# Fitting a minibinder around a loop phenylalanine

A phenylalanine on a loop of the target stood out at this site, with side chains from two binder helices gathered around it. The target was a glyoxalase/bleomycin resistance/extradiol dioxygenase family protein from Actinomycetes, and its partner was a 92-residue minibinder. All structures and effects on binding described here were inferred by computation, and none was measured.

Target sequence: MEKMMFTNLPVFNLKRSVDFYTALGFKFNPQFTSETSTCMIVGKYNCIMLLENDTFAGFVDKPLAPTKKTVSCIVAITYASEDEVRAVCEKAFELGARNYKEPEVHGFMFGWGFEDLDGHIIEPFWMDQAEVMTVG

Starting binder sequence: GKKKSVKELARRLAELLEKYPPPEEDDDDPDDPGELFNYPLAMYFLGMMAKSDGKNEKSHRKIIKRLARALAERLKDNPEINKILEEEFLKQ

That phenylalanine, target Phe32, met Leu41, Ala42 and Phe45 from the binder's helix 2, and Ile63 and Leu67 from its helix 3. Helix 2 also reached the target's strands and its helical residue Phe59. Each trial made one mutation in the binder and was compared with the best design so far.

## The Phe32 loop and its surroundings

In trial 1, p.Leu67Tyr was predicted to weaken binding. The leucine on helix 3 had rested against target Phe32, whereas the tyrosine variant could not be placed reliably on the target. A large, rigid ring may have been too much for the space beside this loop.

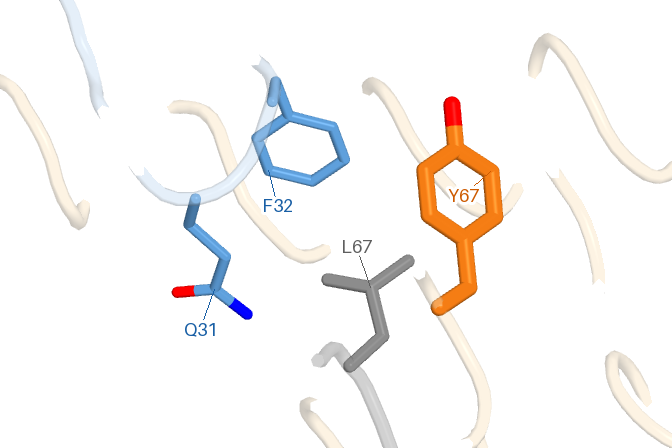
The site of p.Leu67Tyr, with the old side chain in gray, the new one in orange, and target Gln31 and Phe32 in blue. Here and below, any dashes link polar atoms that lie close in one sampled model; only those that persist from model to model count as bonds in the text.

Predicted affinity was lower with p.Asn38Val in trial 2. From helix 2, the asparagine had formed hydrogen bonds to target Asn29 and Gln31. No dependable complex emerged for the variant, but valine's side chain cannot make such bonds, and their loss was a likely cause.

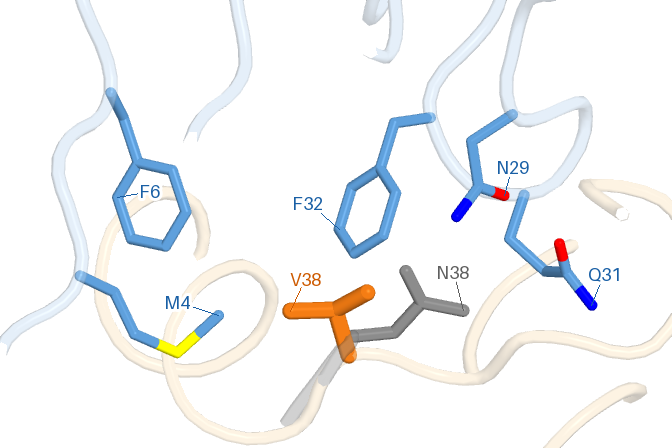
Binder p.Asn38Val beside target Asn29, Gln31 and Phe32.

## Flanking contacts at Lys44 and Phe59

Trial 3, p.Asp31Pro, left predicted binding essentially unchanged. The aspartate, in a binder loop, had no stable partner, and proline only grazed target Met4 and Lys44. Nearby, binder Asp29 gained a salt bridge to target Lys44, while binder Pro30 and Pro33 settled against target Tyr45 and Met4, respectively. These additions brought no clear benefit, and the mutation was not kept.

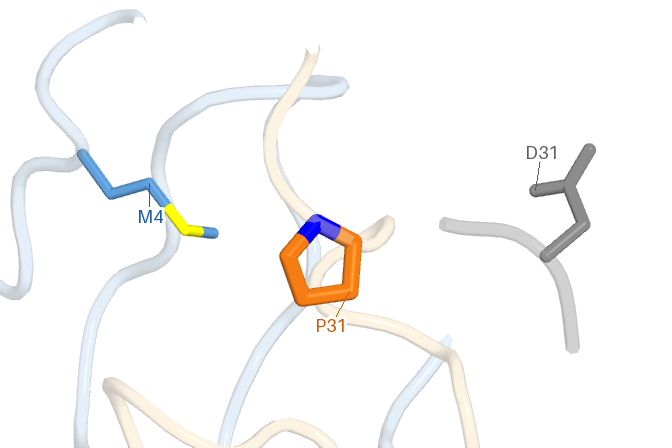
Binder p.Asp31Pro near target Met4, with the old binder superimposed on the new pose.

With p.Met49Phe in trial 4, predicted affinity stayed about level. The binder's methionine, on helix 2, had only brushed target Phe59, and the new ring packed against it. Bringing aromatic rings together can be useful, but the fuller contact gave no evident advantage here, so methionine remained.

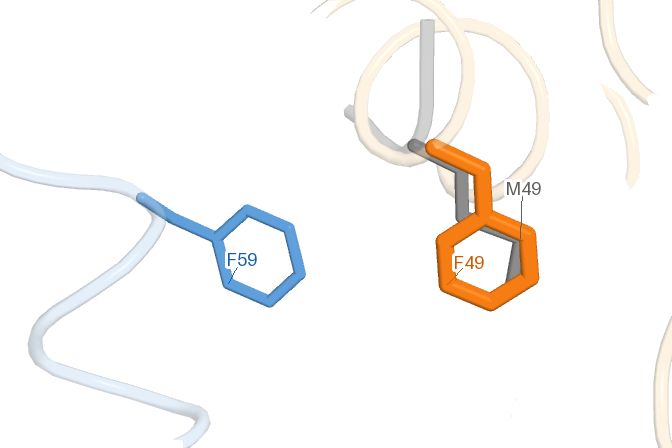
Binder p.Met49Phe next to target Phe59.

## The strand surface and the edge under helix 3

The p.Leu41Ile mutation of trial 5 was computed to be roughly neutral. Leucine had reached from helix 2 into a nonpolar patch formed by target Phe6, Phe32, Cys39 and Met49, and isoleucine kept all of these but Met49. Binder Phe37 gained contact with the target's own Ile41, while binder Pro40 lost target Phe6. The patch apparently tolerated a differently branched hydrocarbon of the same size. Leucine was retained.

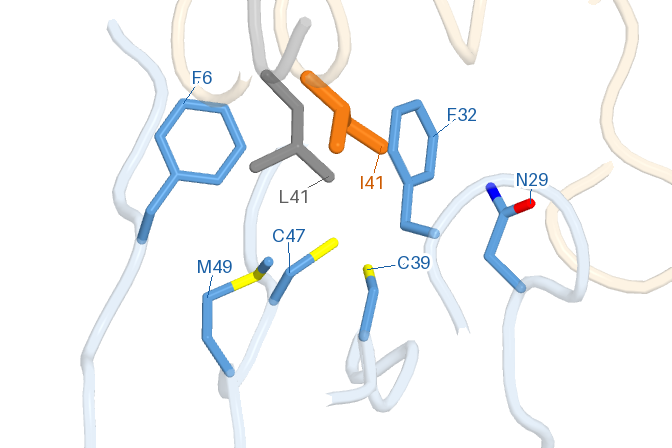
Binder p.Leu41Ile among target Phe6, Phe32, Cys39 and Met49.

In trial 6, p.Ile63Gln reduced predicted binding. The isoleucine on helix 3 had lain against target Phe32 and Ser34, and the variant's position on the target was uncertain. A flexible, polar glutamine was probably a poorer cover for the aromatic ring.

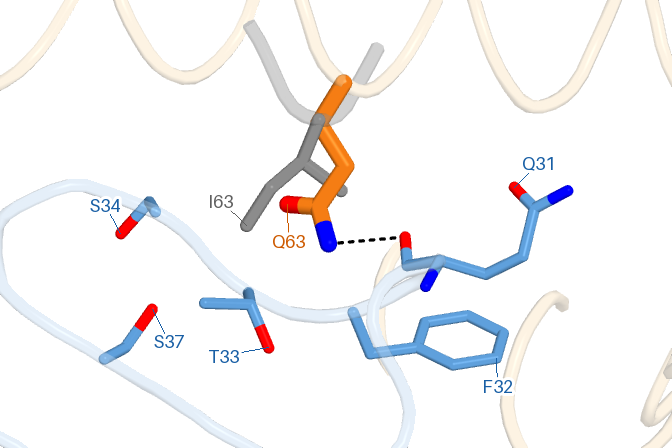
Binder p.Ile63Gln alongside target Phe32, Thr33 and Ser34.

Trial 7 introduced p.Leu41Lys, which was computed to be unfavorable. No trustworthy arrangement replaced the one in which leucine had met target Phe6, Phe32, Cys39 and Met49. Burying a charged amine among these residues would mean stripping it of water without offering a countercharge, a plausible source of the penalty.

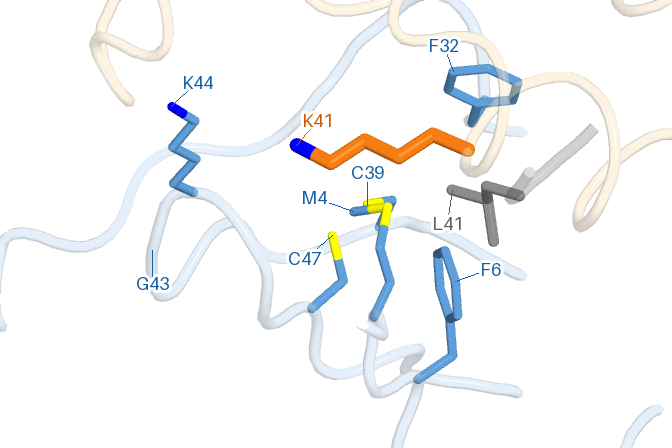
Binder p.Leu41Lys with target residues including Phe6, Phe32 and Cys39.

Predicted affinity fell with p.Arg66Ala in trial 8. The arginine on helix 3 had hydrogen-bonded to the backbone of target Pro30 and Thr33 and leaned on target Gln31. The variant gave no convincing complex, presumably because a methyl group had neither the reach nor the donor groups to hold that loop.

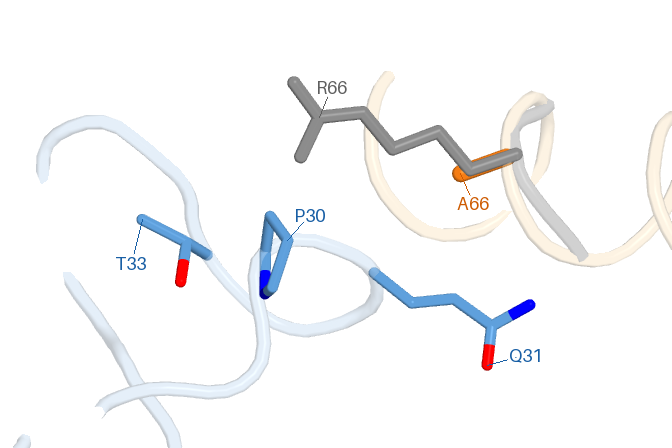
Binder p.Arg66Ala near target Pro30, Gln31 and Thr33, with the variant superimposed on the earlier design's pose.

In trial 9, p.Ser59Tyr was predicted to weaken binding. The small serine on helix 3 had made only glancing contact with target Ser34, Glu35 and Thr36, and the tyrosine variant had no well-defined placement. Light contact need not imply spare room, and the ring may have crowded the loop. The starting sequence was still the best design so far.

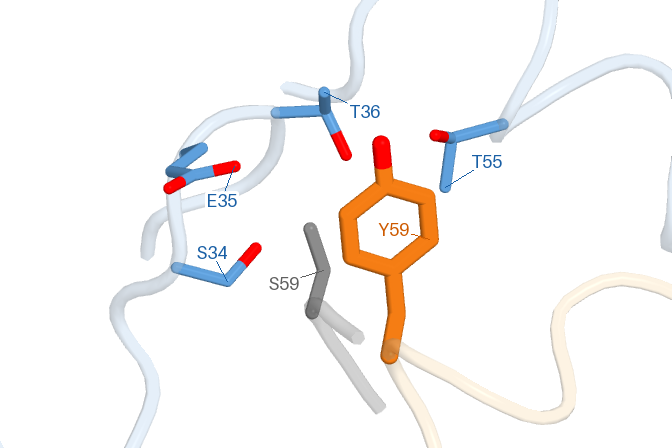
Binder p.Ser59Tyr beside target Ser34, Glu35, Thr36 and Thr55.

Predicted binding was improved by p.Arg66Lys in trial 10, and the mutation was carried forward. Like arginine, lysine donated hydrogen bonds to the backbone of target Pro30 and Thr33 and lay against target Gln31. The differences appeared elsewhere on helix 3, where Ser59 gained a hydrogen bond to target Thr36 and Lys62 met target Ser34. The slimmer side chain may have let the helix settle better while preserving the bonds that alanine could not make.

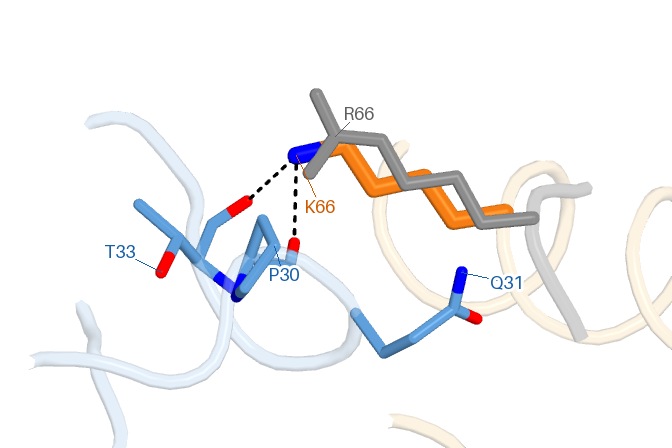
Binder p.Arg66Lys with target Pro30, Gln31 and Thr33.

## Target Phe59 and Gln31

Trial 11 added p.Met49Ile, and predicted affinity was much higher, making this the best design so far. Isoleucine only skimmed target Phe59, as methionine had, so its own contacts did not explain the gain. Around it, binder Phe45 reached target Leu51, binder Ser52 met target Phe59, and binder Asp53 formed a backbone-to-backbone hydrogen bond with target Gly58. Perhaps the compact isoleucine let its neighbors approach in a way that neither methionine nor phenylalanine had allowed.

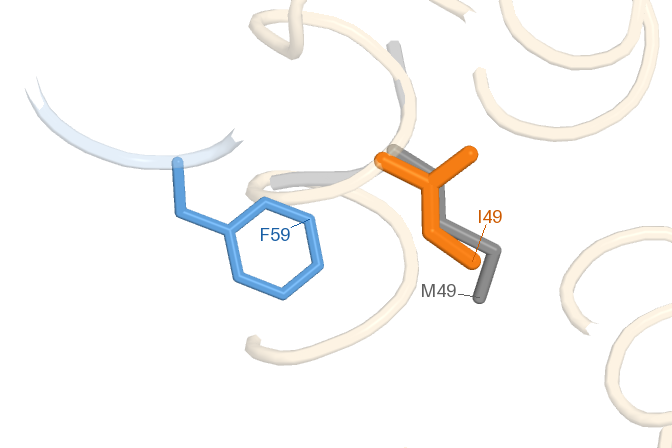
Binder p.Met49Ile next to target Phe59.

In trial 12, p.Leu67Asn was predicted to strengthen binding. Leucine had touched target Phe32, but asparagine lay against target Gln31 and hydrogen-bonded to both its backbone and its side chain. Binder Asn38 also regained a hydrogen bond to that glutamine, although binder Phe45 lost target Leu51. A small amide seemed to suit this polar edge better than leucine or the bulky tyrosine. The best design so far now carried Ile49, Lys66 and Asn67.

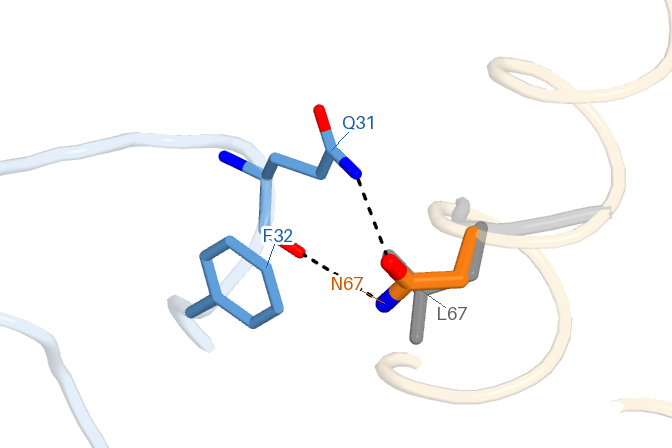
Binder p.Leu67Asn beside target Gln31 and Phe32.

## Along helix 2 and the loop beyond it

Predicted binding was sharply reduced by p.Leu41Ser in trial 13. Serine still touched target Phe6 and Phe32 but lacked leucine's contacts with target Cys39 and Met49. Binder Phe37 also came away from target Phe6, Tyr45 and Asn46, while binder Phe45 picked up target Phe32. The small polar residue probably left the nonpolar patch underfilled and unsettled the packing a helical turn away.

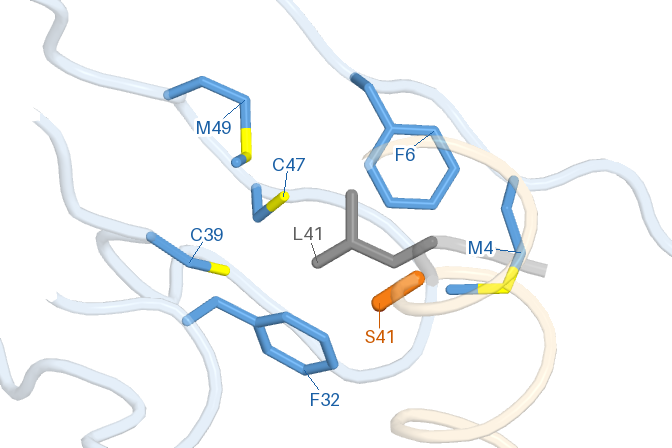
Binder p.Leu41Ser among target Phe6, Phe32, Cys39 and Met49.

Trial 14, p.Asp53Leu, was computed to be highly unfavorable. The aspartate, in the loop after helix 2, had rested on target Gly58 and shared a backbone hydrogen bond with it. The variant could not be positioned with any certainty. Because leucine has the same backbone groups, that bond alone did not explain the result. Aspartate may have supported the loop's shape or better suited its exposure to water.

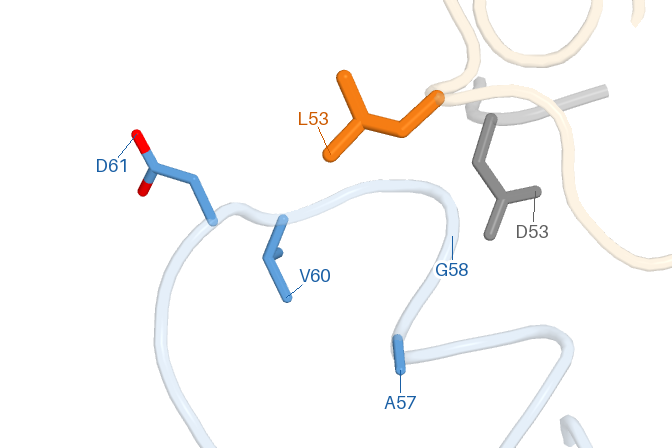
Binder p.Asp53Leu near target Ala57, Gly58, Val60 and Asp61.

With p.Phe45Met in trial 15, predicted affinity was lower. In the best design so far, this helix 2 ring lay against target Ser37, Met49 and Phe59. Methionine kept target Met49 and touched Phe32 in place of the others. Binder Ile49 lost the packing it had by then acquired on target Phe59, and binder Phe37 lost target Lys44. A flexible chain seemed less able than a broad ring to span the target's strands and helix.

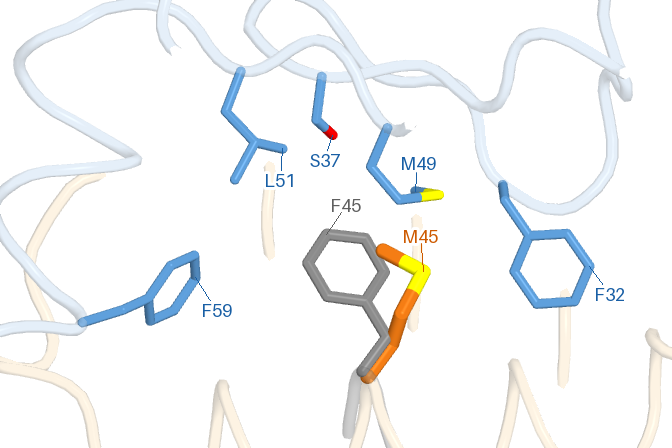
Binder p.Phe45Met amid target Phe32, Ser37, Met49, Leu51 and Phe59.

In trial 16, p.Phe45Leu was predicted to weaken binding greatly. Leucine likewise met target Phe32 and Met49 while giving up Ser37 and Phe59. Binder Ile49 again lost target Phe59, and binder Asn67 lost its packing on target Gln31 and its bond to that residue's backbone. New contacts from binder Leu36 to target Met4 and binder Asn56 to target Thr55 did not compensate. Leucine's shorter reach may explain why it fared worse than methionine.

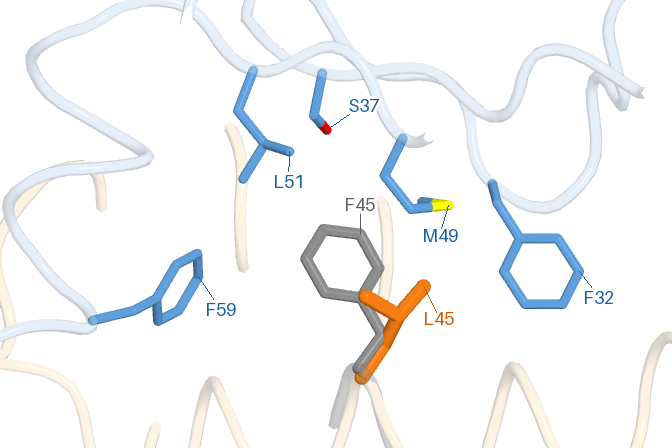
Binder p.Phe45Leu amid target Phe32, Ser37, Met49, Leu51 and Phe59.

Trial 17 applied p.Leu41Lys to the updated binder, and predicted affinity was far lower. Leucine had still occupied the patch of target Phe6, Phe32, Cys39 and Met49, and once more lysine yielded no credible complex. The mutations kept since trial 7 had apparently made this surface no more welcoming to a charge.

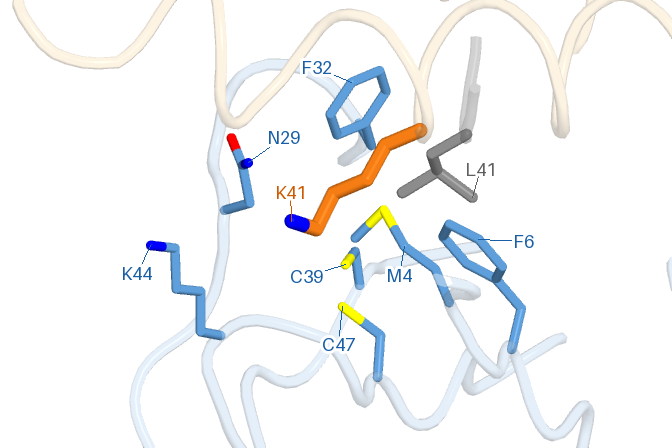
Binder p.Leu41Lys with target residues including Phe6, Asn29, Phe32 and Cys39.

The p.Asn38Met mutation in trial 18 reduced predicted binding. Asparagine had hydrogen-bonded to target Asn29 and Gln31 while touching Gln31 and Phe32. Methionine packed against the same residues without those bonds. Binder Phe37 also lost target Lys44, and binder Asn67 lost its bond to the backbone of target Gln31. Together with the valine result, this suggested that nonpolar packing could not replace the amide.

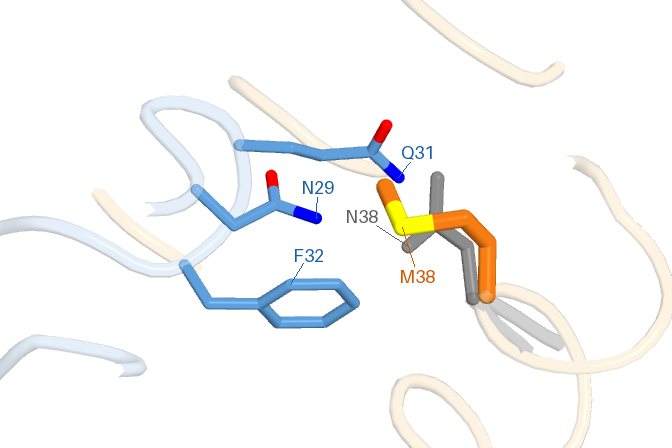
Binder p.Asn38Met beside target Asn29, Gln31 and Phe32.

## The interface as a whole

The best design overall came from trial 12 and combined p.Met49Ile, p.Arg66Lys and p.Leu67Asn. Its predicted affinity was far higher than that of the start, and its interface was modelled with confidence.

Final binder sequence: GKKKSVKELARRLAELLEKYPPPEEDDDDPDDPGELFNYPLAMYFLGMIAKSDGKNEKSHRKIIKKNARALAERLKDNPEINKILEEEFLKQ

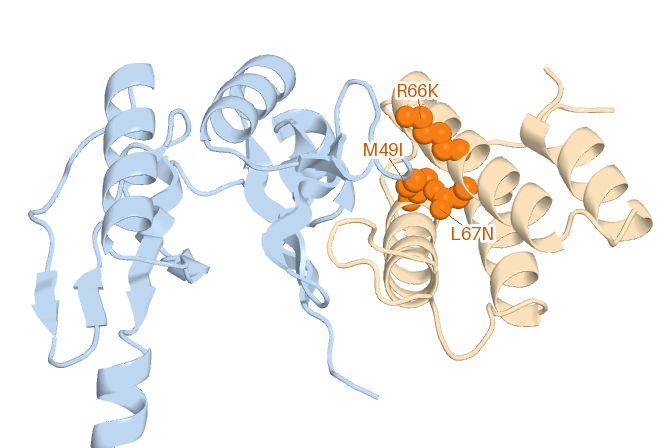
The whole final complex, with the target in pale blue, the binder in pale orange, and the side chains that differ from the start as orange spheres.

The predictions favored a hydrophobic center on the binder. Position 41 was best served by leucine or isoleucine over target Phe6, Phe32 and Cys39, and position 45 by phenylalanine spanning target Met49 and Phe59. Isoleucine was preferred at position 63, against target Phe32, and at position 49, beside target Phe59.

Around that center, they favored hydrogen bonding to the target's loop and its borders: binder Asn38 to target Asn29 and Gln31, binder Asn67 to target Gln31, and binder Lys66 to the backbone of target Pro30 and Thr33. Aspartate was preferred to leucine at binder position 53, next to target Gly58.

The predictions argued against a charged or small polar residue at binder position 41, a polar glutamine at 63, and the loss of the ring at 45. They also disfavored nonpolar replacements at 38, truncation at 66, and bulky tyrosines at 59 or 67.